# Tuning an antibody Fv against alkaline shock protein 23

The starting design is an antibody Fv that sits across helices of alkaline shock protein 23, from Bacillales, and holds a loop near the target's N-terminus. Every structure and binding effect here is computed rather than measured, so even the plausible ones are only predictions.

Target sequence: MAEQIQQLEAGNIKISNDVVGKIAGMAALETPGIAAMSGGLSEGWAKRLSGKNVQKGVSVEVGQLEAAIDLRIIVLYETPIHEVSRILQQNVREAVESMTGLRVVEVNVKVEGVAFKDDAV

Starting design: VH: EVQLVQSGAEVKKPGSSVKVSCKASGGTFSDSGFSWVRQAPGQGLEWMGGIDRILGLLNYAQKFQGRVTITADESTSTAYMELSSLRSEDTAVYYCARLGFPQANMLESWGQGTLVTVSS VL: NFMLTQPHSVSESPGKTVTISCTRSSGDIGRSKVYWYQQRPGSAPTTVIYNNDKRPSGVPDRFSGSIDSSSNSASLTISGLKTEDEADYYCQSFDFDNRLTVFGGGTKLTVL

Predicted starting complex, target first:
Amino acid sequence: MAEQIQQLEAGNIKISNDVVGKIAGMAALETPGIAAMSGGLSEGWAKRLSGKNVQKGVSVEVGQLEAAIDLRIIVLYETPIHEVSRILQQNVREAVESMTGLRVVEVNVKVEGVAFKDDAV
Amino acid sequence: EVQLVQSGAEVKKPGSSVKVSCKASGGTFSDSGFSWVRQAPGQGLEWMGGIDRILGLLNYAQKFQGRVTITADESTSTAYMELSSLRSEDTAVYYCARLGFPQANMLESWGQGTLVTVSS
Amino acid sequence: NFMLTQPHSVSESPGKTVTISCTRSSGDIGRSKVYWYQQRPGSAPTTVIYNNDKRPSGVPDRFSGSIDSSSNSASLTISGLKTEDEADYYCQSFDFDNRLTVFGGGTKLTVL
């Protein structure tokens, strides 16, 4: 079954808040110690199907050359929150900057809950 | 850990087309996408085009615009590159590369390469 | 569109240090991350530096990368040269305006 990928037309590309939010949410969920985005549905299946659920708990402000990102997350039980938050900030900044070329001026993290181990990897 | 396995070497006539496949094994496609890069004998790396899977964008180097078609099949975890109107100058090793994530512009993993020889 | 220019070749003795330059023709080198690949004869390239100055797991710390805004260039530095470092080295960056991957022309490193 062939992939349906559209060829880029000539001209400028504008990156929407929704795209930045999707990228940030995906990077957050791939960070060890993160169980879910706050307010999201089952993160494993939502991530695989559409990516829209990964935007729950992500708030972005996108300027012409810059982005600011707020993350509300659920961590795994026994997670060292300070260390995981630092790694999370690095991963989200890297993913957004790599994909979009925007400068990420801040990544703010709010831990809103804890998930227990029996549903974690 | 993820391995990219490309189709075997091919010998083609001028004016024909070649389609090289690249299967991701031991994993899935990169979240960020794939690139195709070729290398003529004794020459440097030449980017041909690539797919950005998150943005849904497909870009080709200007040199190959109109001759190259890059596609992917998620059900088989296989990417394809087709180059048409082949000339002797297209003799090269063709590589696929999986883009990183979160380093989305890094060619993180490379296939073994596919030699395409164009001769009469 | 920009180009990345590398010297065609460099050589140095075992145990010494070599620096390979990568100069961006237009726009600021610092606006995009720079990646470095090592290619030994008959093999696919492998990453030795990502994000300007970071090493992937398994790459010796004698490999280092840097950015110089004043010369609009990136550099790969290999200290303590070993014969196994003899390879072709490519820099790579990304053109966000056109969303194109850009390679340097490559540098053949000979360890004498």

Numbering runs sequentially along each chain. Binder residues carry the label VH or VL, and unlabelled residues belong to the target.

CDR-H2 lies along the target's loop, where VH L58 makes backbone hydrogen bonds with Q6 and L8, and VH R53 forms a salt bridge with E3. CDR-H3 covers the helical surface around M26, A95 and M99, while CDR-L3 reaches S98 through G101. Each candidate is compared with its parent, the best design so far.

## VH I54->T

With VH I54->T, predicted affinity worsens. The isoleucine rests against M26 and M99, whereas the threonine candidate has no reliable pose. A smaller, more polar side chain probably suits these methionines poorly, and isoleucine stays.

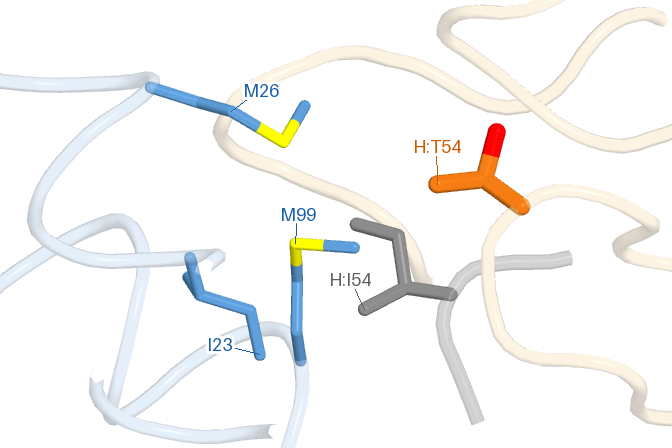
VH I54->T beside I23, M26 and M99, with the old side chain gray, the new one orange and target residues blue. The close-ups each come from a single predicted structure, whose polar contacts are dashed; the text goes by what most predictions agree on, which may be fewer bonds.

## VL N51->D

VL N51->D seems to hurt modelled binding. The asparagine hydrogen-bonds to E94. Aspartate's placement is uncertain, but it would trade a hydrogen-bond donor for a negative charge near that glutamate, a likely source of repulsion. The swap is dropped.

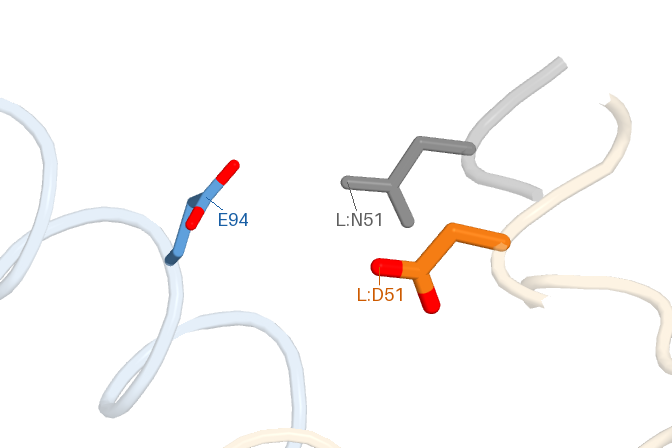
VL N51->D with the target's E94.

## VH Q103->G

With VH Q103->G in place, the Fv is predicted to bind far worse. The parent's glutamine lies against E94, and no dependable complex emerges with glycine. Either the missing side chain or a more flexible CDR-H3 could be responsible. The parent stands.

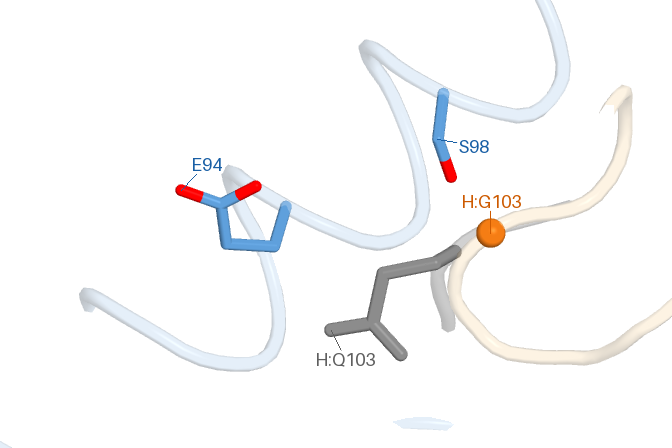
VH Q103->G near E94 and S98.

## VH Q103->D

For VH Q103->D, computed binding stays about the same. Aspartate only grazes E94 and S98, while contacts appear elsewhere: VH Q65 hydrogen-bonds to Q7, VH P102 meets N91, and VL K33 forms a salt bridge with E97.

Glutamine is retained, but its packing looks replaceable. This suggests that glycine's penalty comes more from loosening the backbone, although the new contacts could be masking a loss here.

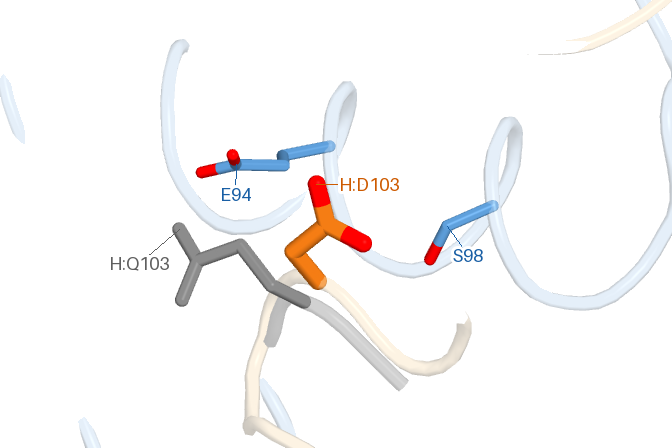
VH Q103->D near E94 and S98.

## VH F101->M

The VH F101->M complex is expected to be less tight than the parent's. Phenylalanine spans M26, A27, E30 and A95, bridging two helical stretches. The methionine candidate cannot be placed with confidence, but a flexible chain may fill this space less well than a flat ring. Phenylalanine stays.

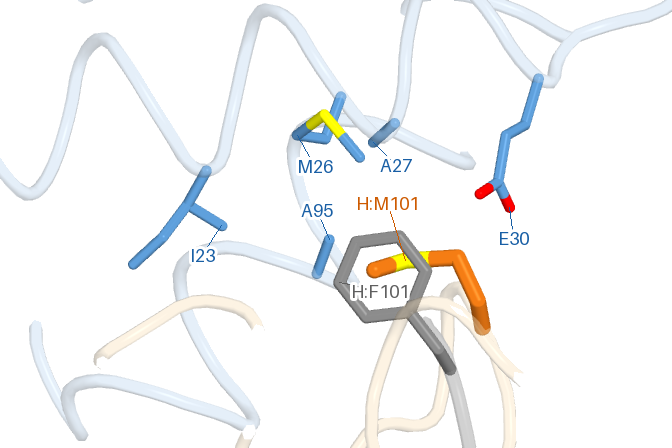
VH F101->M among I23, M26, A27, E30 and A95.

## VH F101->Y

It seems from the prediction that VH F101->Y binds far less strongly than the parent. Tyrosine preserves the ring that contacts the helices, yet gives no trustworthy pose. Its hydroxyl may lack room or a hydrogen-bond partner on this largely nonpolar patch. The swap is set aside.

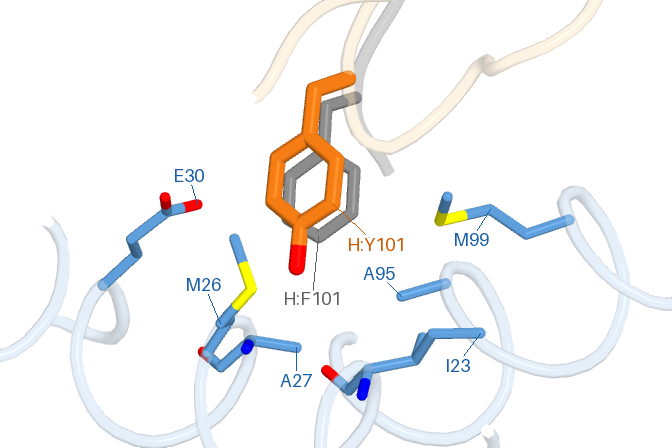
VH F101->Y among I23, M26, A27, E30, A95 and M99.

## VH A104->P

With VH A104->P, predicted affinity falls sharply. Alanine sits against M99, and the proline candidate's arrangement is unresolved. Proline restricts the backbone and removes its amide hydrogen, either of which could disrupt this part of CDR-H3. Alanine is kept.

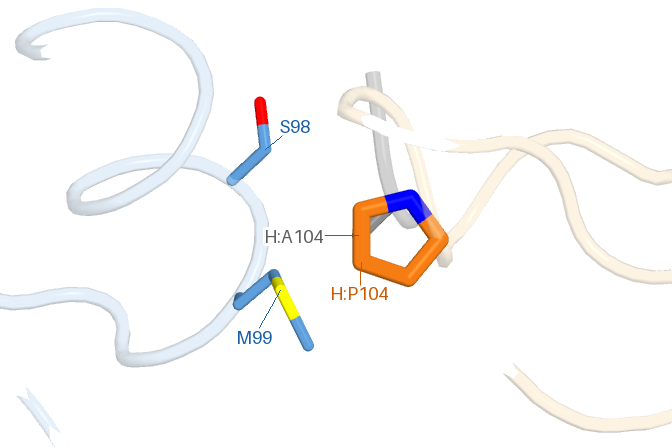
VH A104->P beside S98 and M99.

## VH D52->N

VH D52->N seems to help modelled binding. Both side chains only brush M99, and VH F101 loses its contact with A95, so the contacts do not explain the gain. Removing a charge beside a nonpolar surface may make the site easier to bury. This candidate becomes the parent.

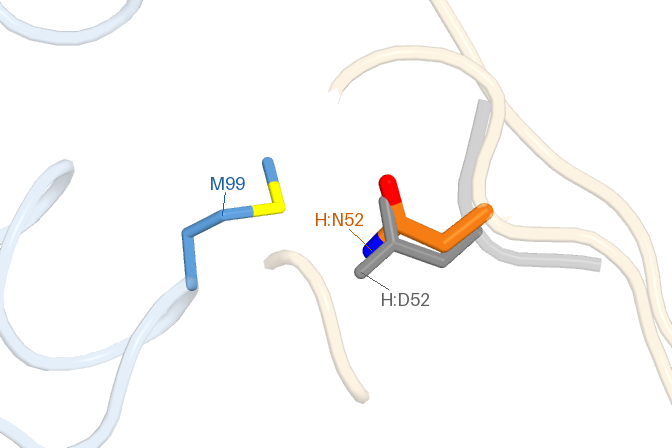
VH D52->N with the target's M99.

## VH N105->F

With VH N105->F in place, the Fv is expected to bind much worse. Asparagine hydrogen-bonds to the backbone of S98, whereas phenylalanine presses against S98 and M99, and the pose shifts. VL F96 gains contact with M99, but VH R53 loses its salt bridge with E3, and VH G56 and VH L58 lose their backbone bonds to Q6.

The added bulk apparently buys local packing at the expense of the grip on the target's loop. Asparagine stays.

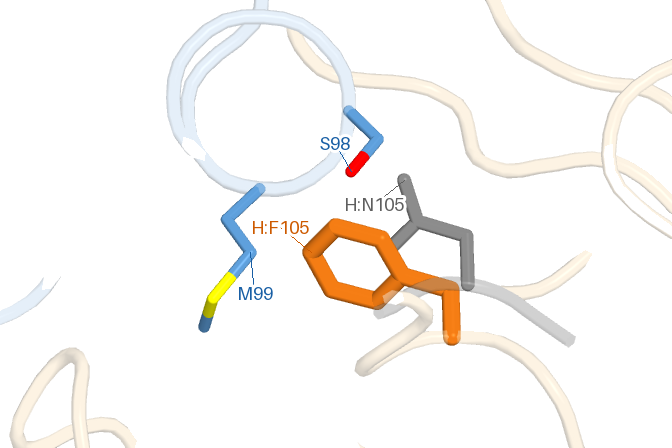
VH N105->F beside S98 and M99.

## VH P102->T

For VH P102->T, computed binding deteriorates greatly. Proline lies against E94 and A95, and its backbone hydrogen-bonds to S98. Threonine yields no convincing pose, perhaps because the proline ring holds CDR-H3 in the shape these contacts need. The parent is unchanged.

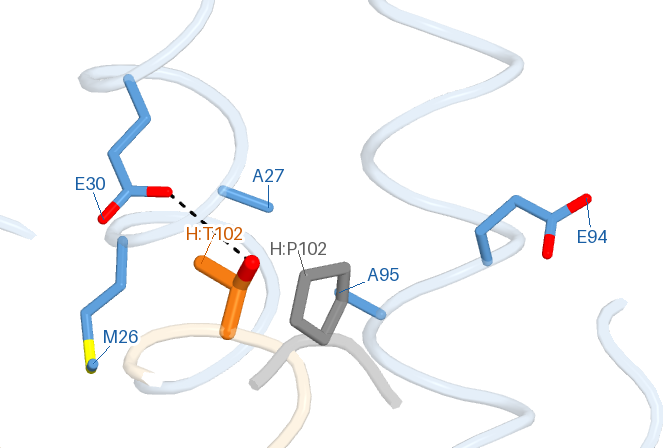
VH P102->T with M26, A27, E30, E94 and A95.

## VH L57->G

The VH L57->G complex is predicted to be far weaker than the parent's. Leucine only skims I5 and Q6, and glycine's position is uncertain, so direct contacts explain little. Both neighbours make backbone bonds to the target, and glycine may leave that segment too mobile. Leucine is retained.

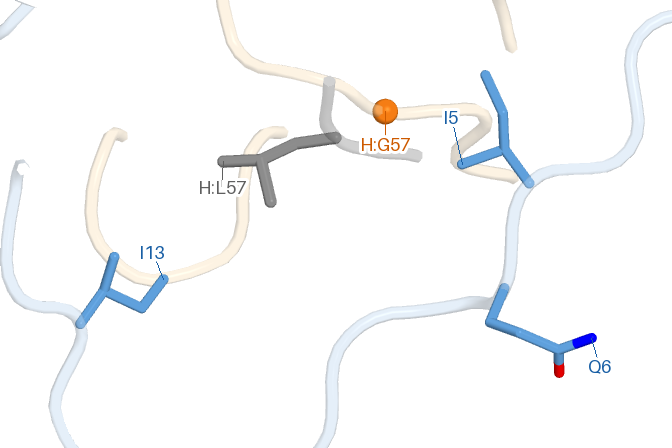
VH L57->G near I5, Q6 and I13.

## VL F96->Y

As modelled, VL F96->Y appears to bind more strongly than the parent. Tyrosine preserves the ring's contacts with S98, T100 and G101 and adds a hydrogen bond to the S98 backbone. Relative to the parent, VH F101 also gains packing with A95, VH Q103 gains packing with E94, and the VH A104 backbone bonds to S98.

The hydroxyl plausibly helps because it finds a partner without sacrificing the ring's fit. The swap is carried forward alongside VH D52->N.

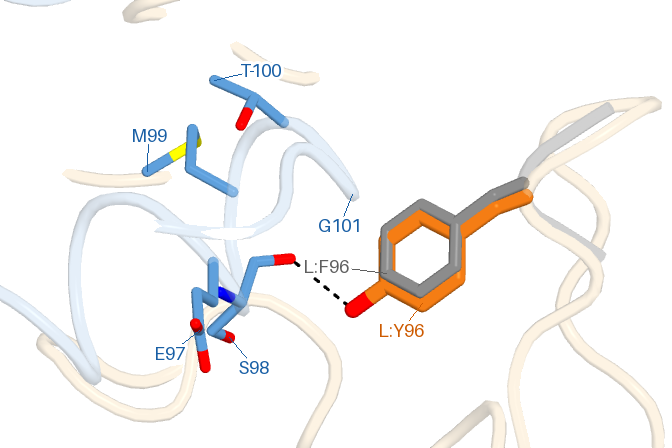
VL F96->Y with E97, S98, M99, T100 and G101.

## VH G33->N

With VH G33->N, predicted affinity improves. Glycine has no lasting contact with the target, while asparagine lightly touches M99, and nearby VH D31 gains a salt bridge with K22. The benefit may be indirect, through the shape of CDR-H1. This candidate becomes the parent.

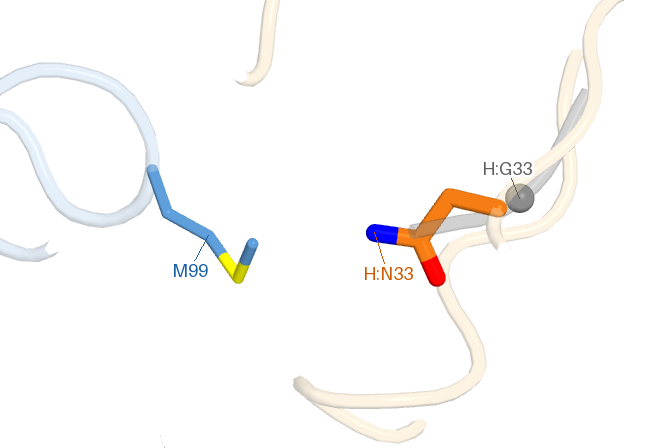
VH G33->N with the target's M99.

## VH R53->L

VH R53->L seems to hurt modelled binding severely. Arginine both lies against E3 and forms a salt bridge with it, while the leucine candidate has no well-defined pose. Losing the charge pair is a likely cause, and arginine stays.

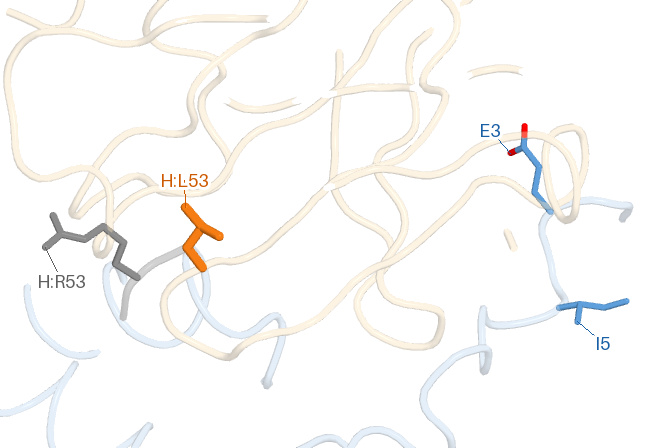
VH R53->L near E3 and I5.

## VH D31->L

With VH D31->L in place, the Fv is predicted to bind about as well as the parent. The salt bridge with K22 gives way to nonpolar contacts with M26 and L49. The two kinds of interaction may roughly balance, and the swap is not carried forward.

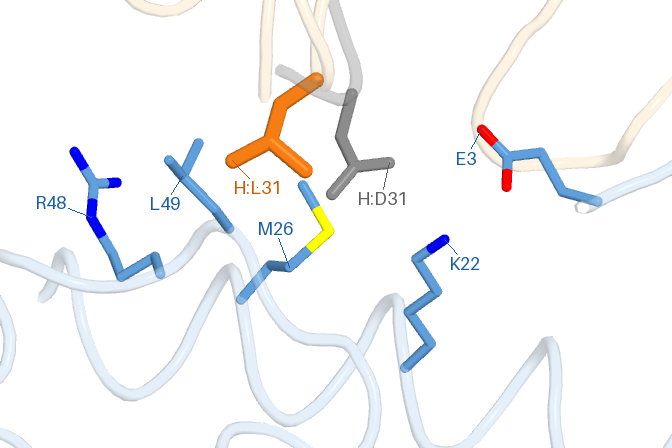
VH D31->L with E3, K22, M26, R48 and L49.

## VH G33->N + VH D52->N + VL F96->Y

The best design overall combines VH G33->N + VH D52->N + VL F96->Y. It is predicted to bind far better than the start, and its interface is modelled with confidence.

Final design: VH: EVQLVQSGAEVKKPGSSVKVSCKASGGTFSDSNFSWVRQAPGQGLEWMGGINRILGLLNYAQKFQGRVTITADESTSTAYMELSSLRSEDTAVYYCARLGFPQANMLESWGQGTLVTVSS VL: NFMLTQPHSVSESPGKTVTISCTRSSGDIGRSKVYWYQQRPGSAPTTVIYNNDKRPSGVPDRFSGSIDSSSNSASLTISGLKTEDEADYYCQSFDYDNRLTVFGGGTKLTVL

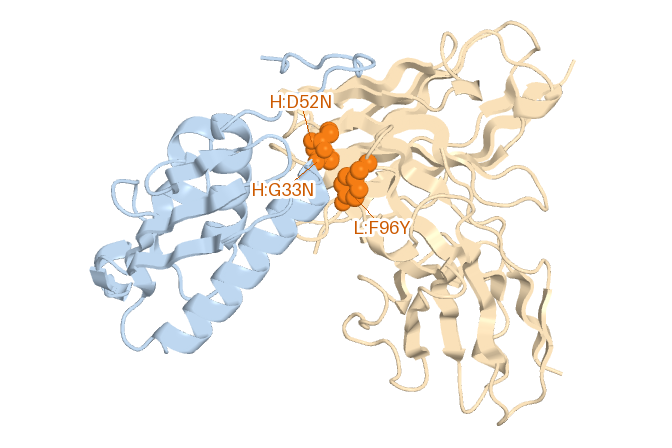
The whole final complex, with the target pale blue, the binder pale orange and the side chains that differ from the start as orange spheres.

## What this target wants from a binder

The predictions favor well-fitted nonpolar side chains on the helical patch around I23, M26, A95 and M99: isoleucine at VH 54 and phenylalanine at VH 101. Beside that patch, they favor hydrogen-bond donors, with VH N105 and VL Y96 reaching the S98 backbone and VL N51 reaching E94. On the target's loop, they favor a positive charge at VH 53 for E3 and intact backbone pairing through VH G56 and VH L58.

Supporting positions matter too. The preferred design has proline at VH 102, alanine at VH 104, leucine at VH 57 and asparagine at VH 33 and VH 52. There is some latitude at VH 31, which accepts aspartate or leucine, and VH 103, which accepts glutamine or aspartate.

The predictions disfavor glycine at VH 57 or VH 103, threonine at VH 54 or VH 102, proline at VH 104, and aspartate at VL 51 or VH 52. They also argue against leucine at VH 53, a bulky ring at VH 105, and even close substitutes such as methionine or tyrosine at VH 101.